# Charge and shape at an antibody interface with a bacterial thioesterase domain

A surface that mixes charged and greasy groups poses a double problem: a binder must cover the nonpolar patches without stranding the charges beside them. The site studied here, on a thioesterase domain-containing protein from Pseudomonadota, was of this kind, with arginines and acidic residues set among phenylalanines and prolines, largely in loops. All structures and changes in binding described below were predicted by computation, and none was measured.

Target sequence: MDIPQGFRPLFRSSPFFDLLGPFYYRENSEGFTVGIRVEEKHTNARGIAHGGLFMALADIALGYNAAFSKDPPLKLVTTTMTTDFAGSAKIGDWLEAAVDIQKTGSRLVFANTYISAGEERVVRASASFLVLS

Starting antibody Fv: VH: DVQLQESGPSLVKPSQTLSLTCSVTGDTIDYDEWSWIRKFPGNRLEYMGYVGGDGNAKYNPSLKSRISITRDTSKNQYYLDLNSVTTEDTATYYCANLNRDYWGQGTLVTVSA VL: DIVLTQSPATLSVTPGNSVSLSCRASQSVRPFLHWYQQKSHESPRLLIKYSYERDSGIPSRFRGRGRGTRFRLSINSVETEDFGMYFCQQSKSHISTFGGGTKLEIK

Co-folded model of the target and the binder:
Amino acid sequence: MDIPQGFRPLFRSSPFFDLLGPFYYRENSEGFTVGIRVEEKHTNARGIAHGGLFMALADIALGYNAAFSKDPPLKLVTTTMTTDFAGSAKIGDWLEAAVDIQKTGSRLVFANTYISAGEERVVRASASFLVLS
Amino acid sequence: DVQLQESGPSLVKPSQTLSLTCSVTGDTIDYDEWSWIRKFPGNRLEYMGYVGGDGNAKYNPSLKSRISITRDTSKNQYYLDLNSVTTEDTATYYCANLNRDYWGQGTLVTVSA
Amino acid sequence: DIVLTQSPATLSVTPGNSVSLSCRASQSVRPFLHWYQQKSHESPRLLIKYSYERDSGIPSRFRGRGRGTRFRLSINSVETEDFGMYFCQQSKSHISTFGGGTKLEIK
């Protein structure tokens, strides 16, 4: 139905994110949580959220938080992402990815996220990023 | 190809309500934040407020209860109403979506007796 | 509310010379500080987003820098097409604000 209080439309867009979107964000003291409502276009043949949606949400959340962990923001490319699908989500569910930046190095950034559907954690993901000079 | 176009009166008398329409083509107003921004004769820009994809609006406190921003998703239009105008409200009014860098061409509204 | 203060109000420059424009925020807006150009009878044009990133099609002579509350826009080797108004804008709060502007004019 409605977007949870405190969320705003994601401040960046791209053709890929527009296709899957709309995505939203909520800023906290150290970074931001990325969210999306599951719609019919996000479903697999069984009518539940496609694993690819979780991977896209994780990539957005991990990547944006990694880039903005520094001032000026880092230019990054994803080198590795691991996604563990421990649960599922259905049409109407609100997905949130809150990010934990484990380390921001001069060459690599390491970050983790748990994606929740409502109050239940359904996906675990982690990523590393190469810092582009 | 996305276009935002302002329409409405170019002349409004003091104490009246200034009403403008932004017509959006090439994208939907069902999402994002859709704003009104004005430029005063001294080249100062003022962000007036927005209506969100959920239909709720937020306003610049300096305009308080004088301002209302609404939308009609069936027409893909959103609107500005500014009540009790004075000559200090003379400005070029823009509709805009700042996240996507969409701007209308602007419409000059003069408030004069 | 977040107040953005731009200086100078007017900057006169001979084409070919370089300039730097200042924007100061009353509180941290990181990373949501952006720069716009507005020429006469035109809508604002986004130049720099998130303090440092040039928008698509913006010449490399435009460069943004800054942190926290202090930001600058540099224009190296000003060209005649660059004259006009420059505004900083913050998008950290729901209600955005603009700086008072810097007019860049030919000396």

Binder residues are marked HC (heavy chain) or LC (light chain) and numbered sequentially along each chain; unmarked residues belong to the target. A script chose the mutations. Each design was built on and compared with the best one so far, called the working design, and its mutations were discarded unless stated otherwise.

## 1. HC p.Asn99Leu and LC p.His94Gln

HC Asn99, in CDR-H3, only grazed target Pro9, Leu10 and Phe11, while LC His94, in CDR-L3, rested on Arg8. Following the two mutations, the complex showed essentially unchanged predicted binding. The leucine settled against Phe11 and Arg12, and the glutamine kept the Arg8 contact. The added packing either counted for little or was offset by the loss of histidine.

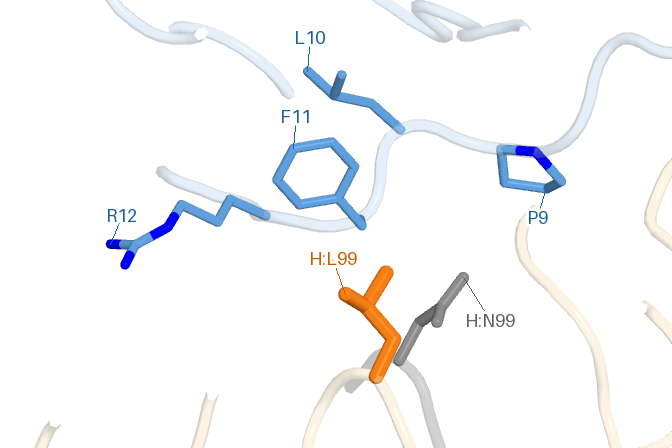
HC p.Asn99Leu beside target Pro9, Leu10, Phe11 and Arg12, with the old side chain gray, the new one orange and target residues blue. Each close-up shows one of several predicted models, with close polar atoms joined by dashes; some don't hold up in repeat predictions, and the text doesn't count them.

## 2. LC p.Pro31Phe and LC p.His94Gln

LC Pro31, in CDR-L1, lay against the helical target residue Phe68, and LC His94 against Arg8. The predicted consequence of replacing both was preserved binding. The new ring reached Phe11 as well as Phe68, but the glutamine scarcely met Arg8. LC Arg30 gained a salt bridge to Glu27 while losing its hydrogen bond to the Phe68 backbone, suggesting that contacts had been traded with little net gain.

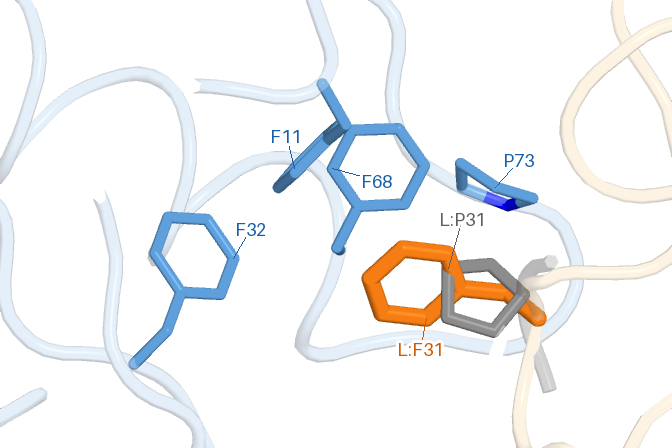
LC p.Pro31Phe with target Phe11, Phe32, Phe68 and Pro73.

## 3. LC p.Phe32Ser and LC p.Ser91Gln

LC Phe32, in CDR-L1, leaned on target Phe11, and the backbone of LC Ser91, in CDR-L3, hydrogen-bonded to Arg8. This pair of mutations greatly weakened predicted affinity. No reliable arrangement of the complex emerged. Serine could hardly replace an aromatic ring against Phe11, and the longer glutamine may have crowded its loop, but the two effects could not be separated.

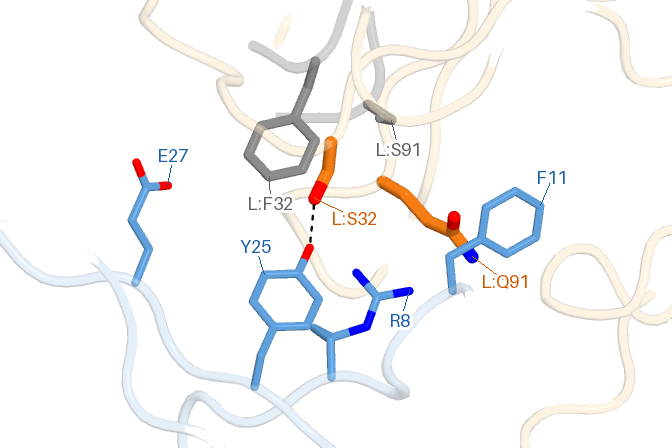
LC p.Phe32Ser and LC p.Ser91Gln with target Arg8, Phe11, Tyr25 and Glu27.

## 4. HC p.Asp32Val and LC p.Glu53Gly

HC Asp32, in CDR-H1, brushed target Pro9, whereas LC Glu53, in CDR-L2, formed a salt bridge with Arg12. With both mutations on the binder, computed binding was far down against the working design. The antibody could not be placed with confidence. Removing the countercharge of Arg12 was a plausible cause, although the aspartate may also have supported its own loop.

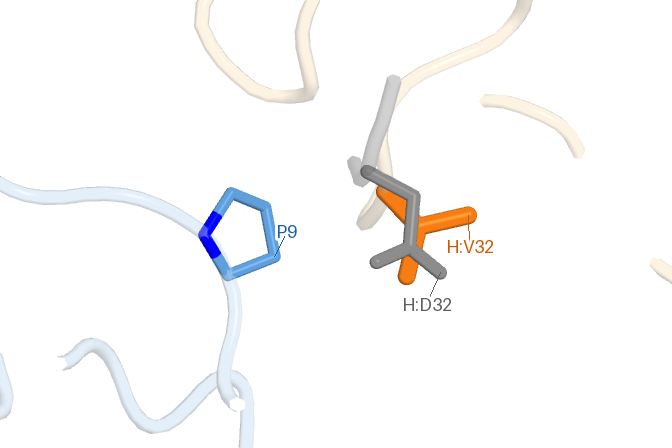
HC p.Asp32Val next to target Pro9.

## 5. LC p.Pro31Ile and LC p.Tyr52Phe

LC Pro31 contacted target Phe68, and LC Tyr52, in CDR-L2, covered Pro72 and Pro73. Should both be replaced in this way, the prediction ran, recognition would deteriorate sharply. The binding mode became uncertain. The earlier contacts offered little explanation, since the tyrosine hydroxyl had no evident target partner. Possibly isoleucine, which branches close to the backbone, distorted a loop that had accepted phenylalanine.

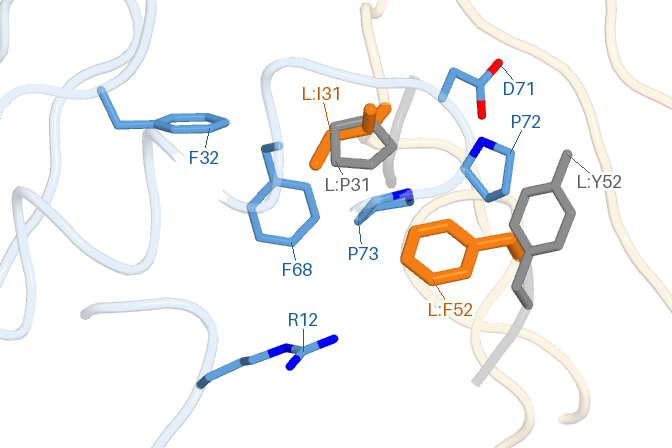
LC p.Tyr52Phe and LC p.Pro31Ile with target Arg12, Phe32, Phe68, Asp71, Pro72 and Pro73.

## 6. LC p.Pro31Val and LC p.Glu53Trp

Here the starting contacts were LC Pro31 on target Phe68 and the LC Glu53 salt bridge to Arg12. Following these mutations, the complex showed severely impaired predicted binding. No dependable structure was obtained. Valine branches as isoleucine does, and tryptophan, like glycine, removed the charge facing Arg12, so either change could have been responsible.

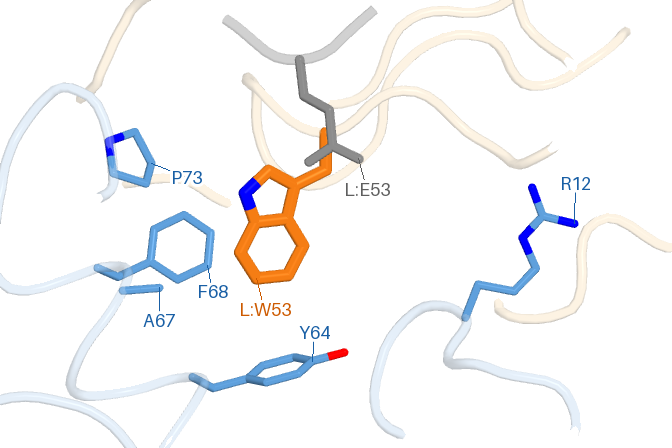
LC p.Glu53Trp with target Arg12, Tyr64, Ala67, Phe68 and Pro73.

## 7. HC p.Asn99Asp and LC p.Ser93Tyr

HC Asn99 sat at the edge of target Pro9, Leu10 and Phe11, and LC Ser93, in CDR-L3, bonded to Arg8 through its backbone. The computed consequence was much weaker binding. The complex had no well-defined geometry. A carboxylate would be costly to bury beside those nonpolar residues, and a bulky tyrosine may have disturbed the loop holding Arg8.

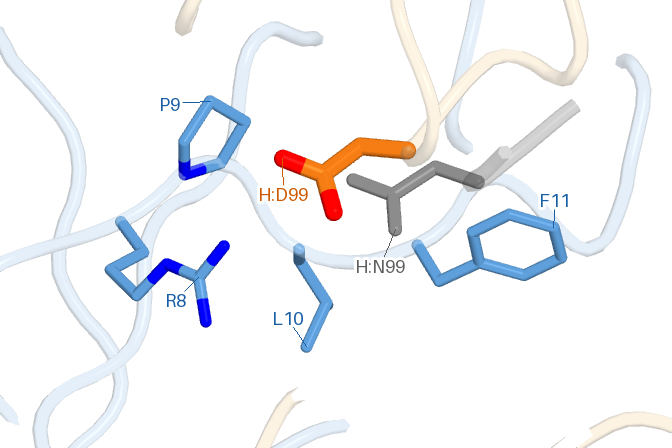
HC p.Asn99Asp with target Arg8, Pro9, Leu10 and Phe11.

## 8. HC p.Asn99Leu and LC p.Tyr50Phe

HC Asn99 made only glancing contacts. LC Tyr50, in CDR-L2, nestled among target Phe11, Arg12 and Phe68 and hydrogen-bonded to the Phe11 backbone. Together the mutations improved predicted affinity, and both entered the working design.

The leucine again met Phe11 and Arg12, while the phenylalanine kept the ring contacts without the hydrogen bond. A more uniformly nonpolar cover for Phe11 probably outweighed both that loss and the new proximity of LC Lys49 to the like-charged Arg12. Leucine had brought no gain in design 1, but its partner differed there, so neither mutation could be credited alone.

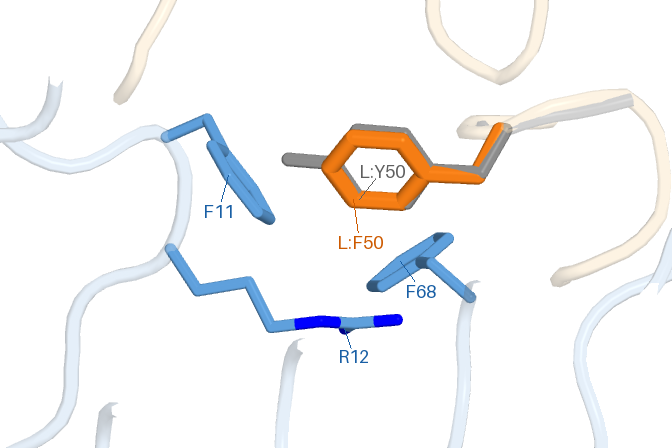
LC p.Tyr50Phe with target Phe11, Arg12 and Phe68.

## 9. HC p.Glu33Trp and LC p.Lys92Tyr

HC Glu33, in CDR-H1, paired with target Arg8 and touched Pro9, while LC Lys92, in CDR-L3, paired with Glu27 on a strand. With aromatics at both positions, modelled binding fell far below that of the working design. No trustworthy placement was found. Neither ring could supply the charge it displaced, which likely left Arg8 and Glu27 poorly compensated.

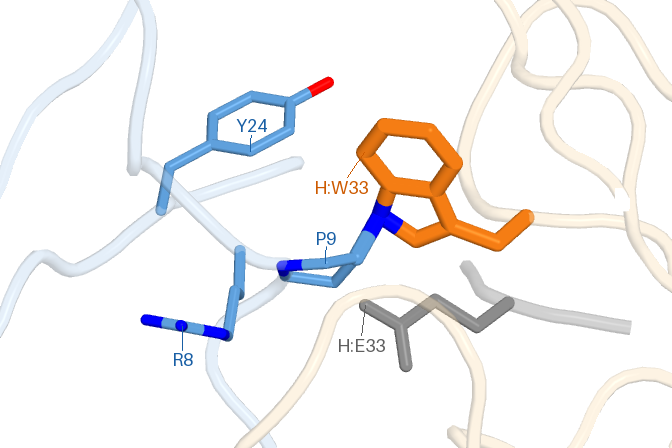
HC p.Glu33Trp with target Arg8, Pro9 and Tyr24.

## 10. LC p.Pro31Phe and LC p.Ser91Asn

In the working design, LC Pro31 touched target Phe32 and Phe68, and the LC Ser91 backbone bonded to Arg8. Were these mutations made, recognition was expected to deteriorate. The asparagine retained the backbone bond, but the phenylalanine contacted only Phe68. LC Arg30 left Asp71 for Glu27, so the larger neighbouring ring may have rearranged CDR-L1 unprofitably.

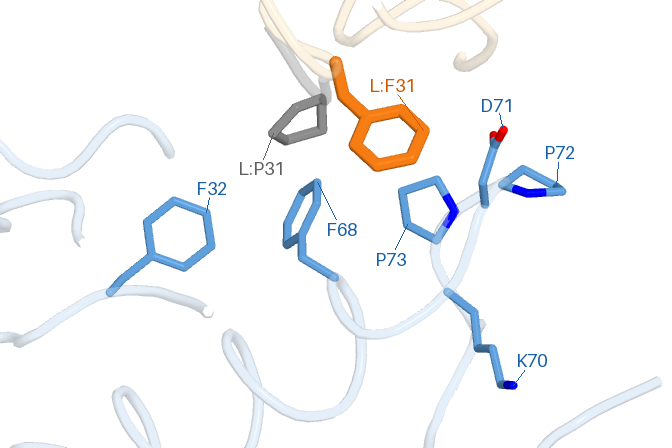
LC p.Pro31Phe with target Phe32, Phe68, Lys70, Asp71, Pro72 and Pro73.

## 11. LC p.Phe32Gly and LC p.Ser93Gly

LC Phe32 lay against target Phe11, Tyr25 and Phe32, and LC Ser93 offered its backbone to Arg8. Following the two glycine mutations, the complex showed impaired predicted binding. LC Gly93 kept its bond, but LC Gly32 made no lasting contact. The bond from LC Ser91 to Arg8 and the salt bridge from LC Arg30 to Asp71 also disappeared. An uncovered aromatic patch and looser loops were the likely costs.

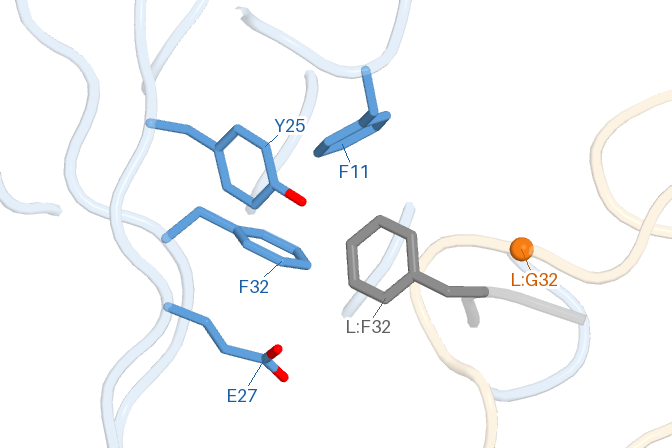
LC p.Phe32Gly with target Phe11, Tyr25, Glu27 and Phe32.

## 12. LC p.Pro31Phe and LC p.Phe50Trp

LC Pro31 adjoined target Phe32 and Phe68, while LC Phe50 spanned Phe11, Arg12 and Phe68. The predicted consequence of enlarging both was weakened binding. LC Phe31 added a contact with Phe11, but LC Trp50 lost Phe68, and LC Arg30 again exchanged Asp71 for Glu27. The two large rings may have competed for limited space.

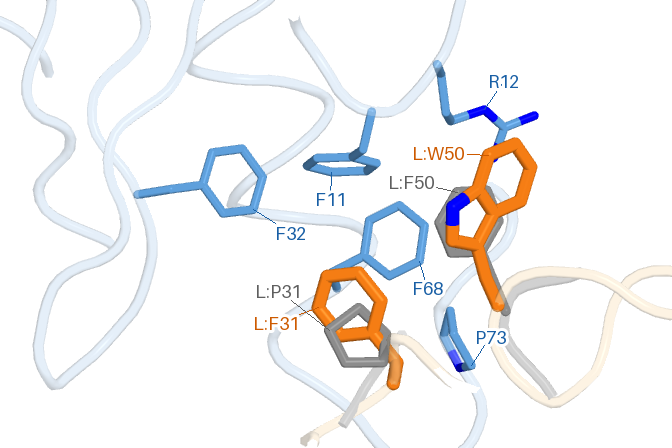
LC p.Phe50Trp and LC p.Pro31Phe with target Phe11, Arg12, Phe32, Phe68 and Pro73.

## 13. HC p.Arg100Lys and LC p.Phe50Tyr

HC Arg100, in CDR-H3, formed a salt bridge with the helical target residue Asp18, and LC Phe50 sat among Phe11, Arg12 and Phe68. These conservative mutations weakened computed affinity. The tyrosine regained its hydrogen bond to the Phe11 backbone, but the lysine found no stable partner. It perhaps lacked the reach and geometry of arginine, although the restored hydroxyl may also have been unfavorable.

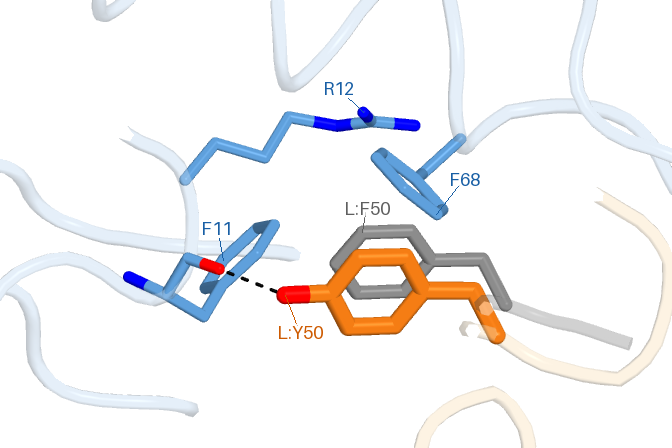
LC p.Phe50Tyr with target Phe11, Arg12 and Phe68.

## 14. HC p.Glu33Arg and LC p.Arg30Ile

HC Glu33 engaged target Arg8 and Pro9. LC Arg30, in CDR-L1, formed a salt bridge with Asp71 and hydrogen-bonded to the Phe68 backbone. With both mutated, predicted binding was far down relative to the working design. The orientation of the binder was unresolved. Charge reversal presumably set arginine against Arg8, while isoleucine offered nothing polar to Asp71.

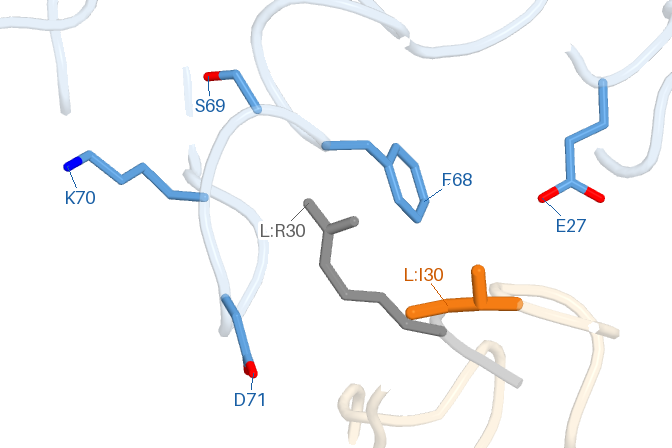
LC p.Arg30Ile with target Glu27, Phe68, Ser69, Lys70 and Asp71.

## 15. LC p.Arg30Lys and LC p.Tyr52Ile

LC Arg30 held target Asp71 and the Phe68 backbone, and LC Tyr52 now touched only Pro73. Should both mutations be made, recognition was predicted to improve, and the pair was carried into the working design.

The lysine stayed against Asp71, though without the salt bridge or hydrogen bond. The isoleucine covered both Pro72 and Pro73, and the framework residue LC Arg67 gained contact with Pro72. A compact aliphatic group may have fitted the proline rings well enough to repay the polar losses, but neither mutation was tested alone.

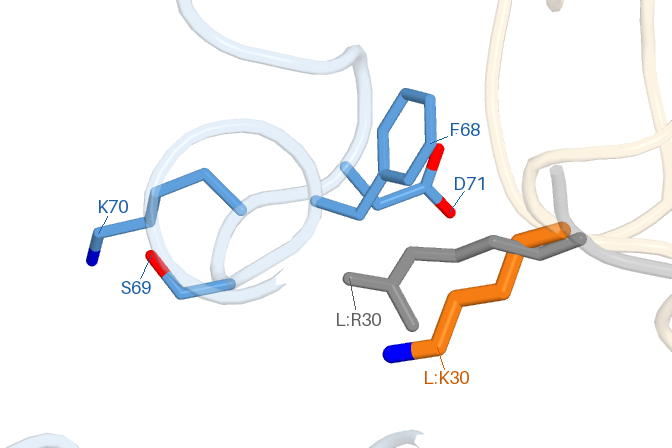
LC p.Arg30Lys with target Phe68, Ser69, Lys70 and Asp71.

## 16. LC p.Phe50Tyr and LC p.Ile52Tyr

LC Phe50 contacted target Phe11, Arg12 and Phe68, and LC Ile52 lay over Pro72 and Pro73. Following reversion of both to tyrosine, the complex showed greatly impaired predicted binding. Both rings kept those contacts, and the Phe11 hydrogen bond returned. However, LC Arg67 lost Pro72, and LC Gly68 lost a backbone hydrogen bond to Asp71. The tyrosines may have held the framework away from this loop, though the contacts did not fully explain so large a decline.

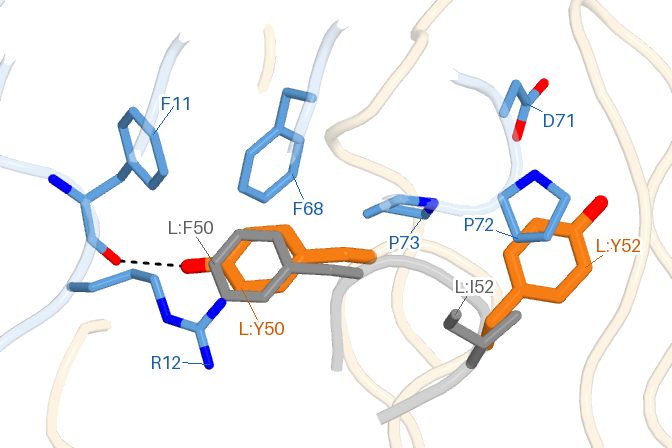
LC p.Phe50Tyr and LC p.Ile52Tyr with target Phe11, Arg12, Phe68, Asp71, Pro72 and Pro73.

## 17. HC p.Tyr31Arg and LC p.Ser51Met

HC Tyr31, in CDR-H1, rested on target Pro22, and LC Ser51, in CDR-L2, skimmed Pro72 and Pro73. The modelled consequence was strengthened binding, and both mutations were retained. The arginine formed a salt bridge with Asp18, joining HC Arg100 there. The methionine lay across both prolines, while LC Ile52 relinquished Pro72. Added charge pairing and fuller nonpolar coverage could each have contributed.

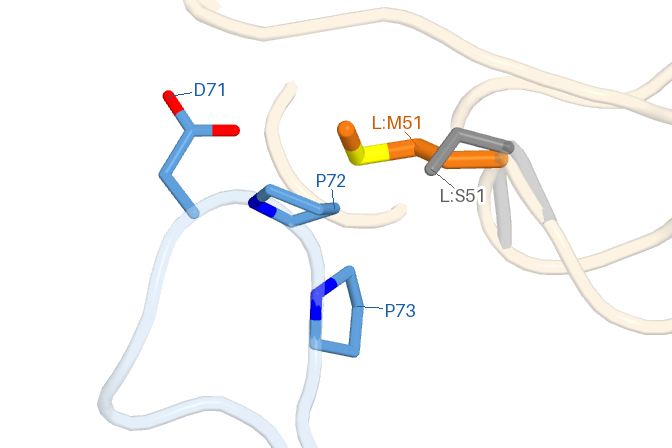
LC p.Ser51Met with target Asp71, Pro72 and Pro73.

## What the target wanted from a binder

Design 17 was the best overall, with a confidently modelled interface and predicted binding far better than at the start. It carried HC p.Tyr31Arg and p.Asn99Leu, and LC p.Arg30Lys, p.Tyr50Phe, p.Ser51Met and p.Tyr52Ile.

Final sequence: VH: DVQLQESGPSLVKPSQTLSLTCSVTGDTIDRDEWSWIRKFPGNRLEYMGYVGGDGNAKYNPSLKSRISITRDTSKNQYYLDLNSVTTEDTATYYCANLLRDYWGQGTLVTVSA VL: DIVLTQSPATLSVTPGNSVSLSCRASQSVKPFLHWYQQKSHESPRLLIKFMIERDSGIPSRFRGRGRGTRFRLSINSVETEDFGMYFCQQSKSHISTFGGGTKLEIK

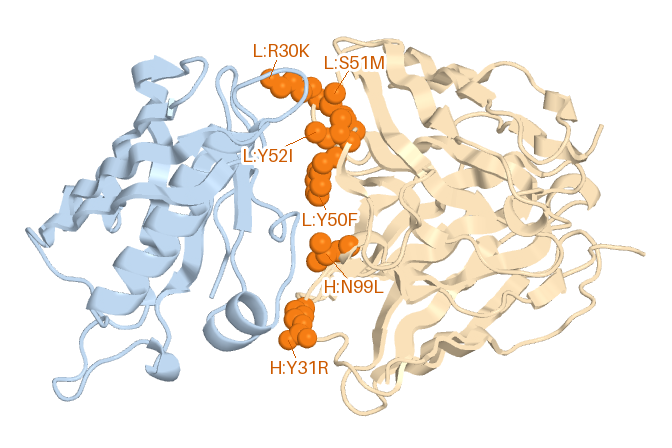
The whole final complex, with the target pale blue, the binder pale orange and side chains that differ from the start as orange spheres.

Because mutations came in pairs, the preference at any one position remained an inference. The predictions favored a nonpolar core around target Phe11 and Phe68, built from LC Phe32, LC Phe50, LC Pro31 and HC Leu99, with aliphatic LC Met51 and LC Ile52 over the Pro72–Pro73 loop.

Around this core they favored complementary charges: HC Glu33 for Arg8, LC Glu53 for Arg12, LC Lys92 for Glu27, arginines at HC 31 and 100 for Asp18, and a basic residue at LC 30 near Asp71. Serines at LC 91 and 93, whose backbones held Arg8, were best left in place.

The predictions disfavored designs that removed or reversed these charges, stripped the ring from LC 32, placed an acid at HC 99, or put isoleucine or valine at LC 31. Tryptophan at LC 50 and restored tyrosines at LC 50 and 52 also accompanied weaker predicted binding. Close nonpolar fit within a rim of matched charges appeared to matter more than extra bulk or an additional hydrogen bond.